# A minibinder for molybdopterin-guanine dinucleotide biosynthesis protein B

The target is molybdopterin-guanine dinucleotide biosynthesis protein B from a Myxococcales bacterium.

Target sequence: MRLLGVVGESDSGKTTLIEGLVGRLVARGRVVHAVKRTHHDVDVDRPGKDSWRHRKAGASVVALVTPTRVCVVHELGEQPQPTLIEVCRSLGPCDVVLVEGWRDGDHPRLEVAEGQVTPRVGRDGGPWSRDDLDAIADFVDAWVEDDRESQGACGA

Starting binder: MRIQLTLRDGRGRAIYVELGSLEELEEYVRSVRDPEDREIMEMMVAVVREMIERGARNIMAEVYLNALSHN

This is the structural model for those sequences.
């Protein structure tokens, strides 16, 4: 499994790029996960705020079922925020996880600025127009394949 | 406020989205194209709203969908 960040200013087209890359990588037979965190994740209620303390509730679970879909909703209480690695592991086996918005990571990344995509992954490439999804997907696919060849096939 | 949303399909793909408010969750759900996916996710929004009204600040939802969109 490889982690690939997509970083850039708000409205730089990161989400559209990720959606386009997911579609193209999946069409090539890759198992792809996506992870997104919003920028206001640092503005969580702090311990000690009166409203936060007075609103704590125990965990509860609600299951929603239709003829074709299932959803389960959990209230988690004060459980800690998972790390990026913990999130990725919880999603299951994959070839690559595309990550948007995890700003404090030191993982490989695509930088999106001024309508262009520049790789920071230790492999030469780009820059490409943000709209050249085929070229960017070709690059990412080759980068994923290089990791597999250098480290062997993932066992799980 | 933290809402952890995981969408899974039957092909082993997953999307994880961490949202900071009910408004962000509602906006995300409005973008869902498949009407059956949107139906269950709108039901989910109603449950999440009720939990927040009762003081919940940390919510996790897992949704099993027909197929994840790549558009």
């Amino acid at each position: 499994m490889r982690l690939l960040g997509v970083v850039g200013e708000s409205d730089s087209g990161k989400t559209t790029l990720i959606e386009g890359l997911v579609g193209r990588l999946v069409a090539r037979g890759r198992v792809v996960h996506a992870v997104k965190r919003t920028h206001h994740d640092v503005d969580v209620d702090r311990p000690g705020k009166d409203s936060w303390r007075h609103r704590k509730a125990g965990a509860s679970v609600v299951a929603l079922v239709t003829p074709t879909r299932v959803c389960v909703v959990h209230e988690l209480g004060e459980q800690p925020q998972p790390t990026l690695i913990e999130v990725c592991r919880s999603l299951g086996p994959c070839d690559v996880v595309l990550v948007e918005g995890w700003r404090d990571g030191d993982h490989p990344r695509l930088e999106v600025a001024e309508g262009q995509v520049t790789p920071r992954v230790g492999r030469d490439g780009g820059p490409w127009s943000r709209d050249d999804l085929d070229a960017i997907a070709d690059f990412v696919d080759a980068w994923v394949e290089d990791d597999r060849e250098s480290q062997g096939a993932c066992g799980a | 406020m933290r809402i952890q949303l995981t969408l899974r399909d039957g092909r082993g793909r997953a999307i994880y989205v961490e949202l900071g408010s009910l408004e962000e969750l509602e906006e995300y759900v409005r973008s869902v194209r498949d009407p059956e996916d949107r139906e269950i996710m709108e039901m989910m929004v109603a449950v999440v709203r009720e939990m927040i009204e009762r003081g919940a600040r940390n919510i996790m939802a897992e949704v099993y969908l027909n197929a994840l969109s790549h558009n």

All structures and binding effects here are computed, and none has been tested experimentally.

## Trial 1: V17R+V63F

The V17R+V63F variant is predicted to bind more weakly than its parent, the best design so far. In the binder's second strand, Arg17 puts a positive charge near target Lys36, a likely source of repulsion. In the third strand, Phe63 packs against target Cys71 as valine did. The starting design is kept.

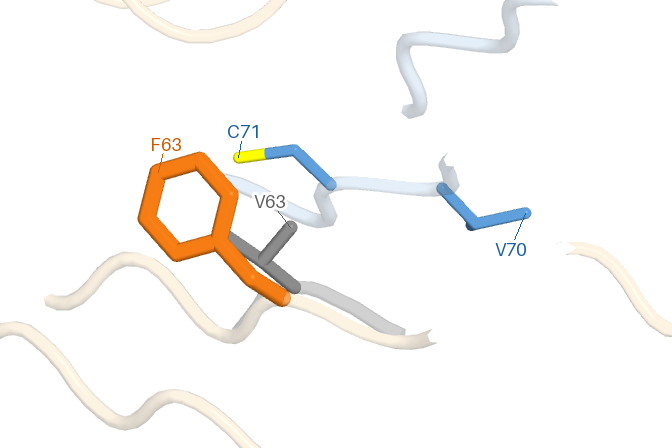
V63F beside target Val70 and Cys71, with the old side chain gray, the new one orange and target residues blue. In every panel, a dashed line is a polar contact in that particular model; a bond that most other predictions lack is treated as absent in the text.

## Trial 2: G20F+H70K

According to the prediction, G20F+H70K makes the binder about equally good at holding the target. Its loop residue 20 now rests against target Arg37, while Lys70 finds no lasting partner. An added contact need not bring a gain, and the parent stays.

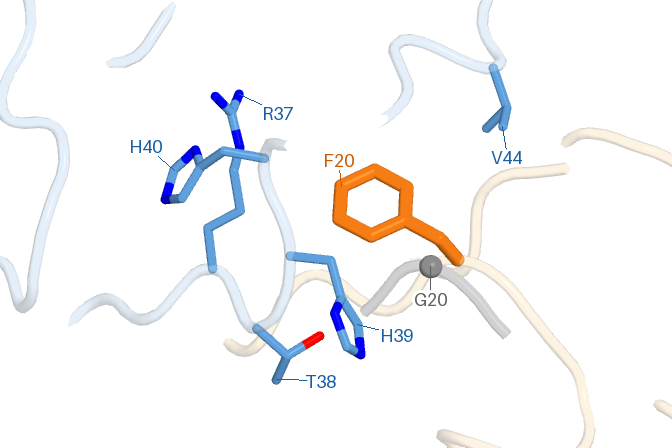
G20F with target Arg37, Thr38 and His40.

## Trial 3: L19D+N71H

L19D+N71H is predicted to be strongly affinity-lowering and is dropped. No reliable pose emerges. Binder Leu19 only grazed target Thr38 and His40, and Asn71 had no stable contact, so the interface offers little explanation. Aspartate, a poor strand former, may disturb the binder's fold.

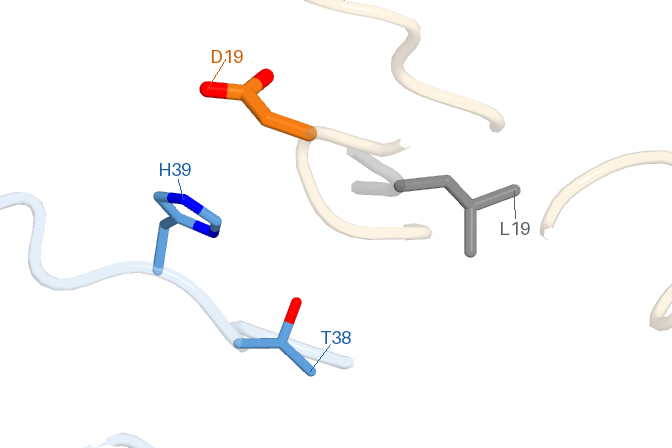
L19D with target Thr38 and His39.

## Trial 4: R13N+Y64F

The R13N+Y64F variant is expected to bind far more strongly and becomes the parent. Binder Arg13 only brushed the target, whereas the shorter Asn13 packs against target Val26 and hydrogen-bonds to the Val32 backbone. Binder Ala14 also pairs with that backbone, extending the strand pairing between the proteins. Binder Phe64 keeps tyrosine's contacts with target Val70, so the visible gains cluster around position 13.

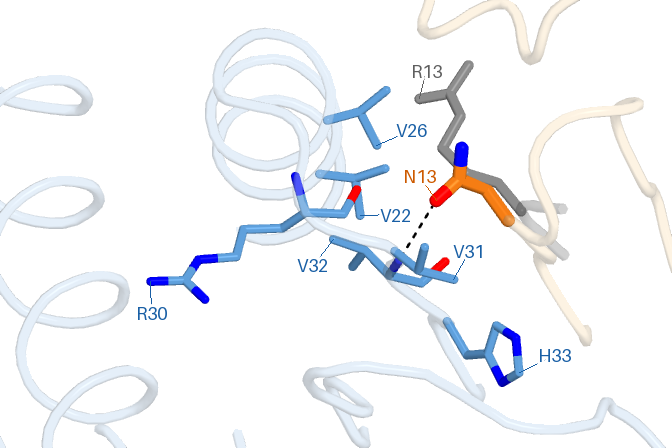
R13N with target Val26, Val32 and His33.

## Trial 5: M60R+H70S

The prediction is that M60R+H70S leaves the binder's hold about the same. Its Arg60 retains backbone pairing with target His74 and packing on Leu76, though packing on His74 is lost. This third-strand position may depend mostly on its backbone. Binder residue 70 stays clear of the target, and neither mutation is kept.

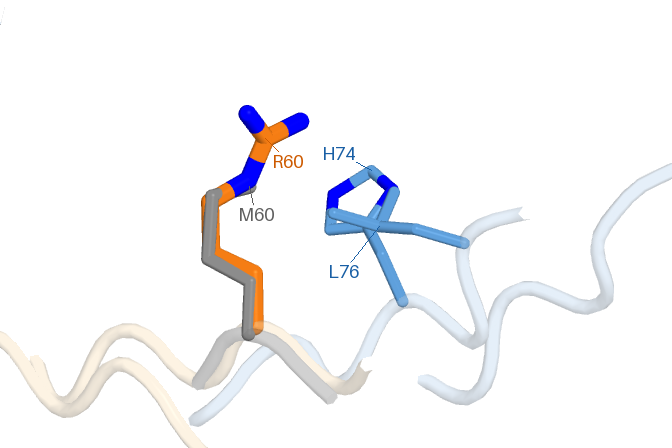
M60R with target His74 and Leu76.

## Trial 6: D37A+F64I

D37A+F64I is computed to be affinity-lowering and is discarded. Removing Asp37 from the binder's second helix breaks a salt bridge to target Arg69, and binder Asp34 loses its bridge too. Binder Ile64 preserves the contacts with target Val70, making lost charge pairing the likelier cause.

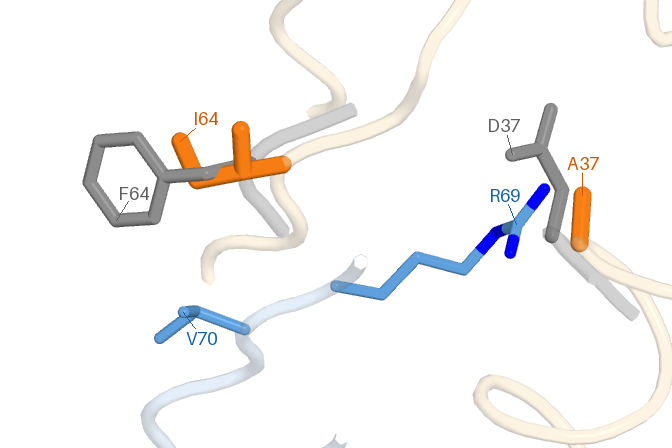
D37A and F64I with target Arg69 and Val70.

## Trial 7: N13R+H70S

The N13R+H70S variant is expected to bind far more weakly, so the parent stands. Restoring binder Arg13 removes the packing on target Val26 and both hydrogen bonds to Val32 gained in trial 4. Since H70S was tolerated in trial 5, this points to Asn13 as the main source of that earlier gain.

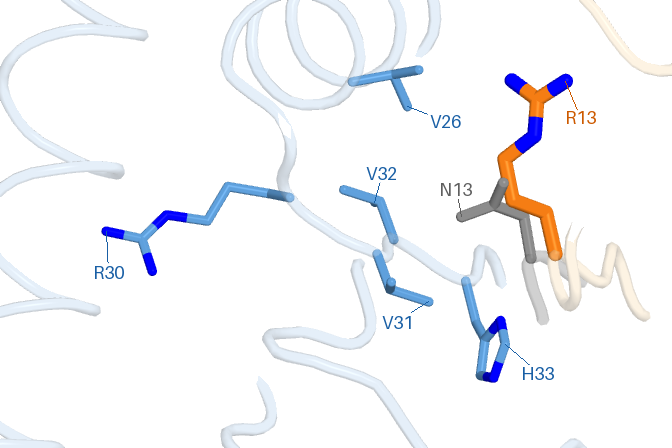
N13R with target Val26, Val32 and His33.

## Trial 8: N13V+E18Y

According to the prediction, N13V+E18Y makes the binder much worse at holding the target, and it is rejected. No dependable pose remains. Valine cannot supply binder Asn13's side-chain hydrogen bond, and tyrosine cannot reproduce binder Glu18's salt bridge to target Arg37. Either loss could matter.

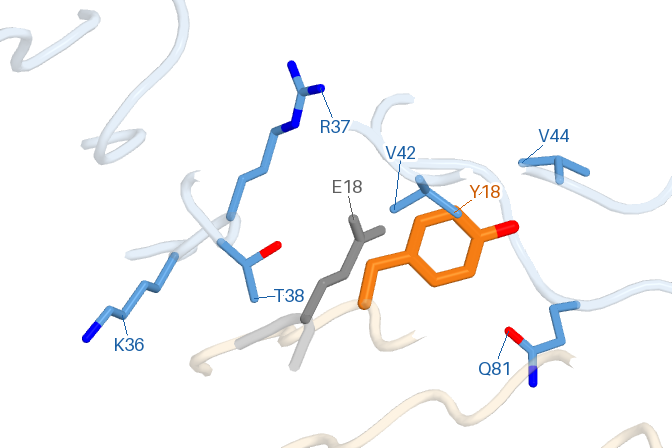
E18Y with target Lys36, Arg37, Thr38 and Gln81.

## Trial 9: N13D+R57M

N13D+R57M is predicted to be strongly affinity-lowering and is set aside. Binder Asp13 still hydrogen-bonds to the target's Val32 backbone but no longer packs on Val26, suggesting that a charge suits this partly nonpolar spot poorly. The binder's loop residue 57 also loses a faint contact with target Asp45, so the cause is not isolated.

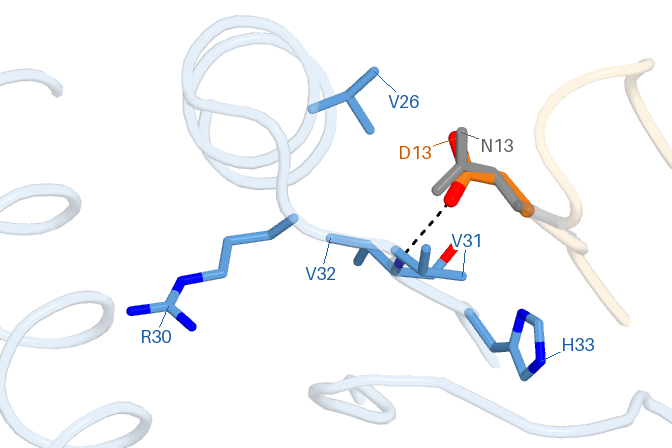
N13D with target Val26, Val32 and His33.

## Trial 10: T6S+R54L

The T6S+R54L variant is expected to bind about as well as the parent, which stays. Binder Ser6, like threonine, only skims target Leu91, while Leu54 in the second helix picks up target Lys56. The hydrogen bond from binder Gly12 to target His33 shifts to binder Ala14 without apparent cost.

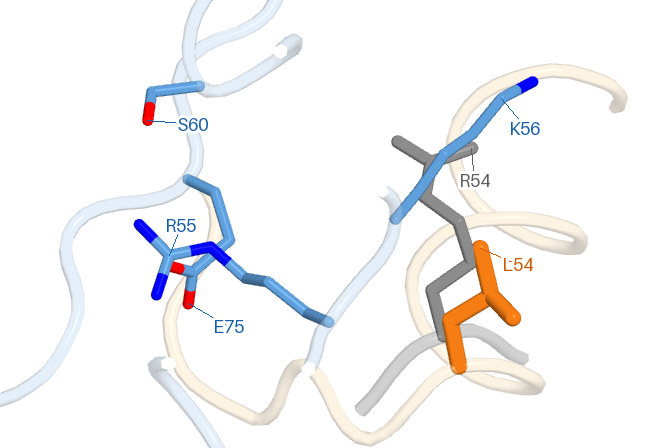
R54L with target Arg55, Lys56 and Glu75.

## Trial 11: A14V+I40F

In the prediction, A14V+I40F makes the binder worse at holding the target, and the pair is dropped. Binder Phe40 covers the same target patch as isoleucine: Leu64, Thr66, Arg69, Val70 and Cys71. Binder Val14 keeps its strand pairing, but binder Arg8 loses its hydrogen bond to target Ser90 and its packing on Leu91. Valine may crowd that corner.

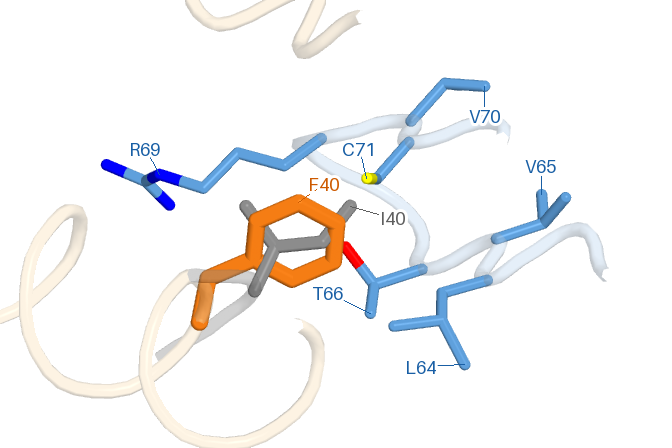
I40F with target Leu64, Thr66, Arg69, Val70 and Cys71.

## Trial 12: D34L+E39D

D34L+E39D is modelled as affinity-lowering and is not kept. Leucine in this binder loop cannot form Asp34's salt bridge with target Arg69, and Asp39 loses a marginal contact with target Thr66. Binder Glu36 also lets go of target Thr68 and Arg69. As in trial 6, thinning the acidic cluster appears costly.

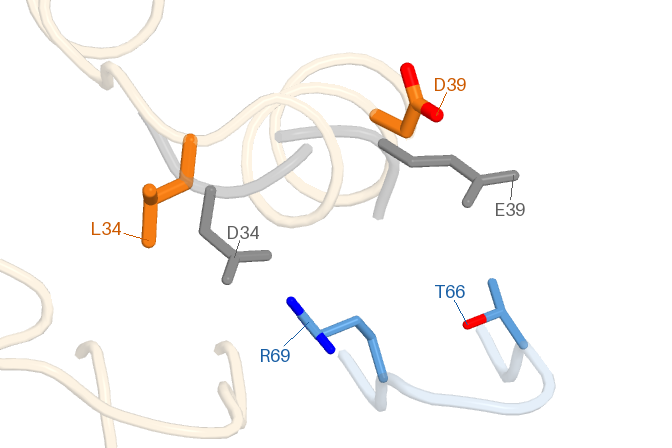
D34L and E39D with target Thr66 and Arg69.

## Trial 13: I15A+A61K

The I15A+A61K variant is predicted to bind more weakly, leaving the parent in place. Binder residues 15 and 61 only lightly touched the target, yet the pose shifts and binder Val47 loses target Val73. Shrinking one strand residue and charging another may alter the binder's own packing, though the contacts cannot settle this.

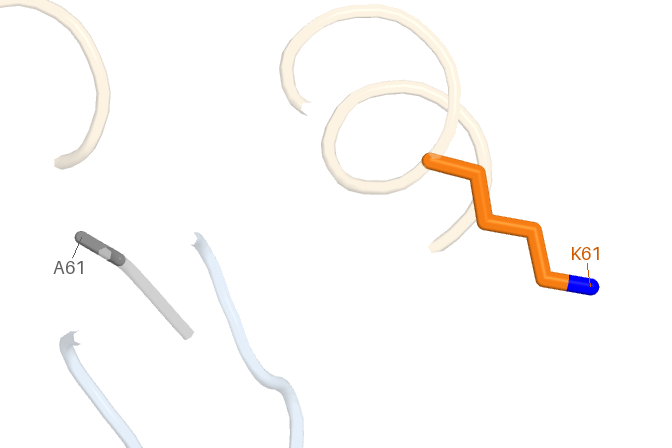
A61K, with the old binder overlaid on the new pose and no target residue near enough to draw.

## Trial 14: A14L+F64N

According to the prediction, A14L+F64N makes the binder much worse at holding the target, and it is discarded. Binder Asn64 keeps its backbone pairing with target Val70 but loses the packing that tyrosine, phenylalanine and isoleucine all provided. With Leu14, as with Val14, binder Arg8 loses contacts to target Ser90 and Leu91. Both mutations may contribute.

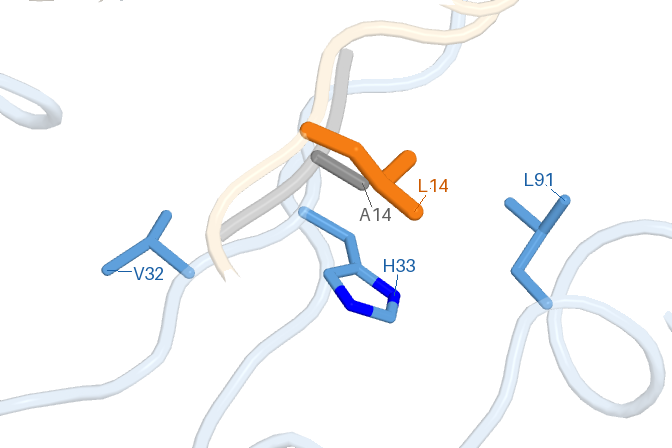
A14L with target Val32, His33 and Leu91.

## Trial 15: Q4E+I40F

Q4E+I40F is predicted to be affinity-enhancing and becomes the parent. Binder Glu4, in the first strand, still packs on target Pro82, and Phe40 covers the same patch as isoleucine. Binder Arg2 gains a hydrogen bond to the target's Pro80 backbone, although binder Glu18 loses its salt bridge to target Arg37.

Neither mutation can take sole credit. The aromatic ring may fill its largely nonpolar patch better, and its success here casts suspicion on A14V in trial 11.

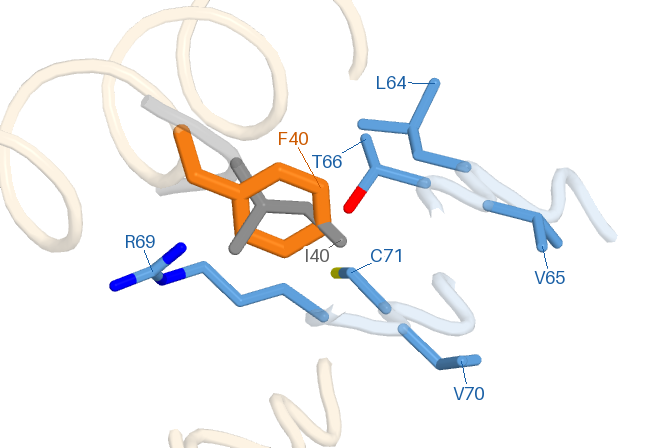
I40F with target Leu64, Thr66, Arg69, Val70 and Cys71.

## Trial 16: N13R+F40V

The N13R+F40V variant is expected to bind more weakly and is not adopted. Binder Arg13 packs on target Val22 but gives up Val26 and the hydrogen bond to Val32. The smaller binder Val40 no longer reaches target Val70. Either change could explain the decline.

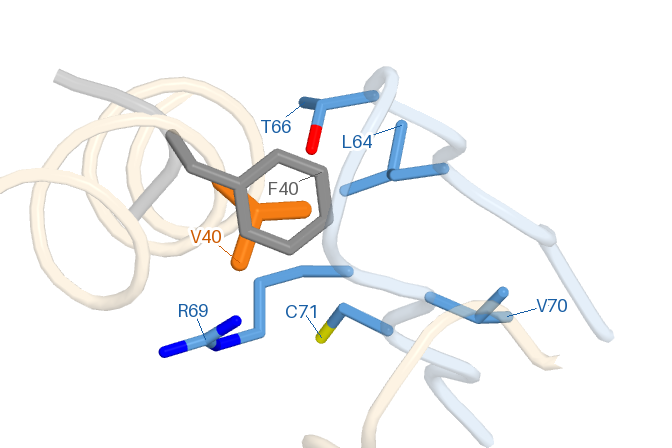
F40V with target Leu64, Thr66, Arg69, Val70 and Cys71.

## What the target wants

The best design comes from trial 15 and carries Q4E+R13N+I40F+Y64F. It has a confidently modelled interface and is predicted to bind far better than the start.

Final binder: MRIELTLRDGRGNAIYVELGSLEELEEYVRSVRDPEDREFMEMMVAVVREMIERGARNIMAEVFLNALSHN

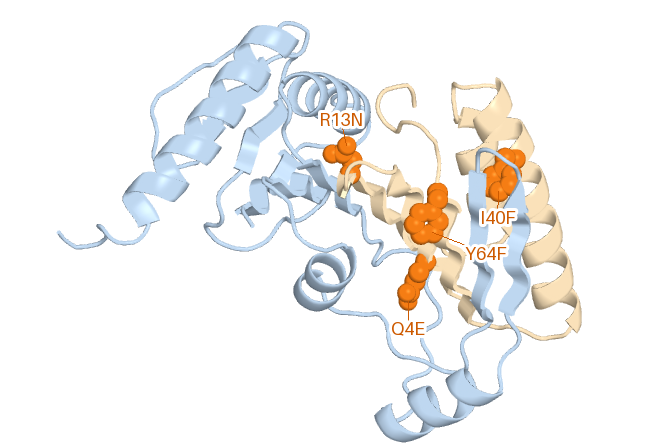
The final complex, with the target pale blue, the binder pale orange and the changed side chains as orange spheres.

The predictions favor a binder that pairs with two target strands. Binder Ala14, Tyr16 and Glu18 run along target Val32 to Lys36, while binder Asn58, Met60, Glu62 and Phe64 follow target Leu76 back to Val70.

The clearest preference is for the compact, neutral Asn13, which combines packing on target Val26 with a hydrogen bond to Val32. Binder position 14 appears best kept small, and position 64 hydrophobic against target Val70. The binder's second helix covers target Val62, Leu64, Cys71 and Val73 with nonpolar side chains at 40, 44, 47 and 51, while acidic residues at 34, 36 and 37 are favored near target Arg69.

Designs are predicted to fare worse with arginine, aspartate or valine at binder position 13, more bulk at 14, positive charge at 17 or 61, aspartate at 19, or fewer acids around target Arg69. Because every mutation comes with a partner, these individual preferences remain inferences.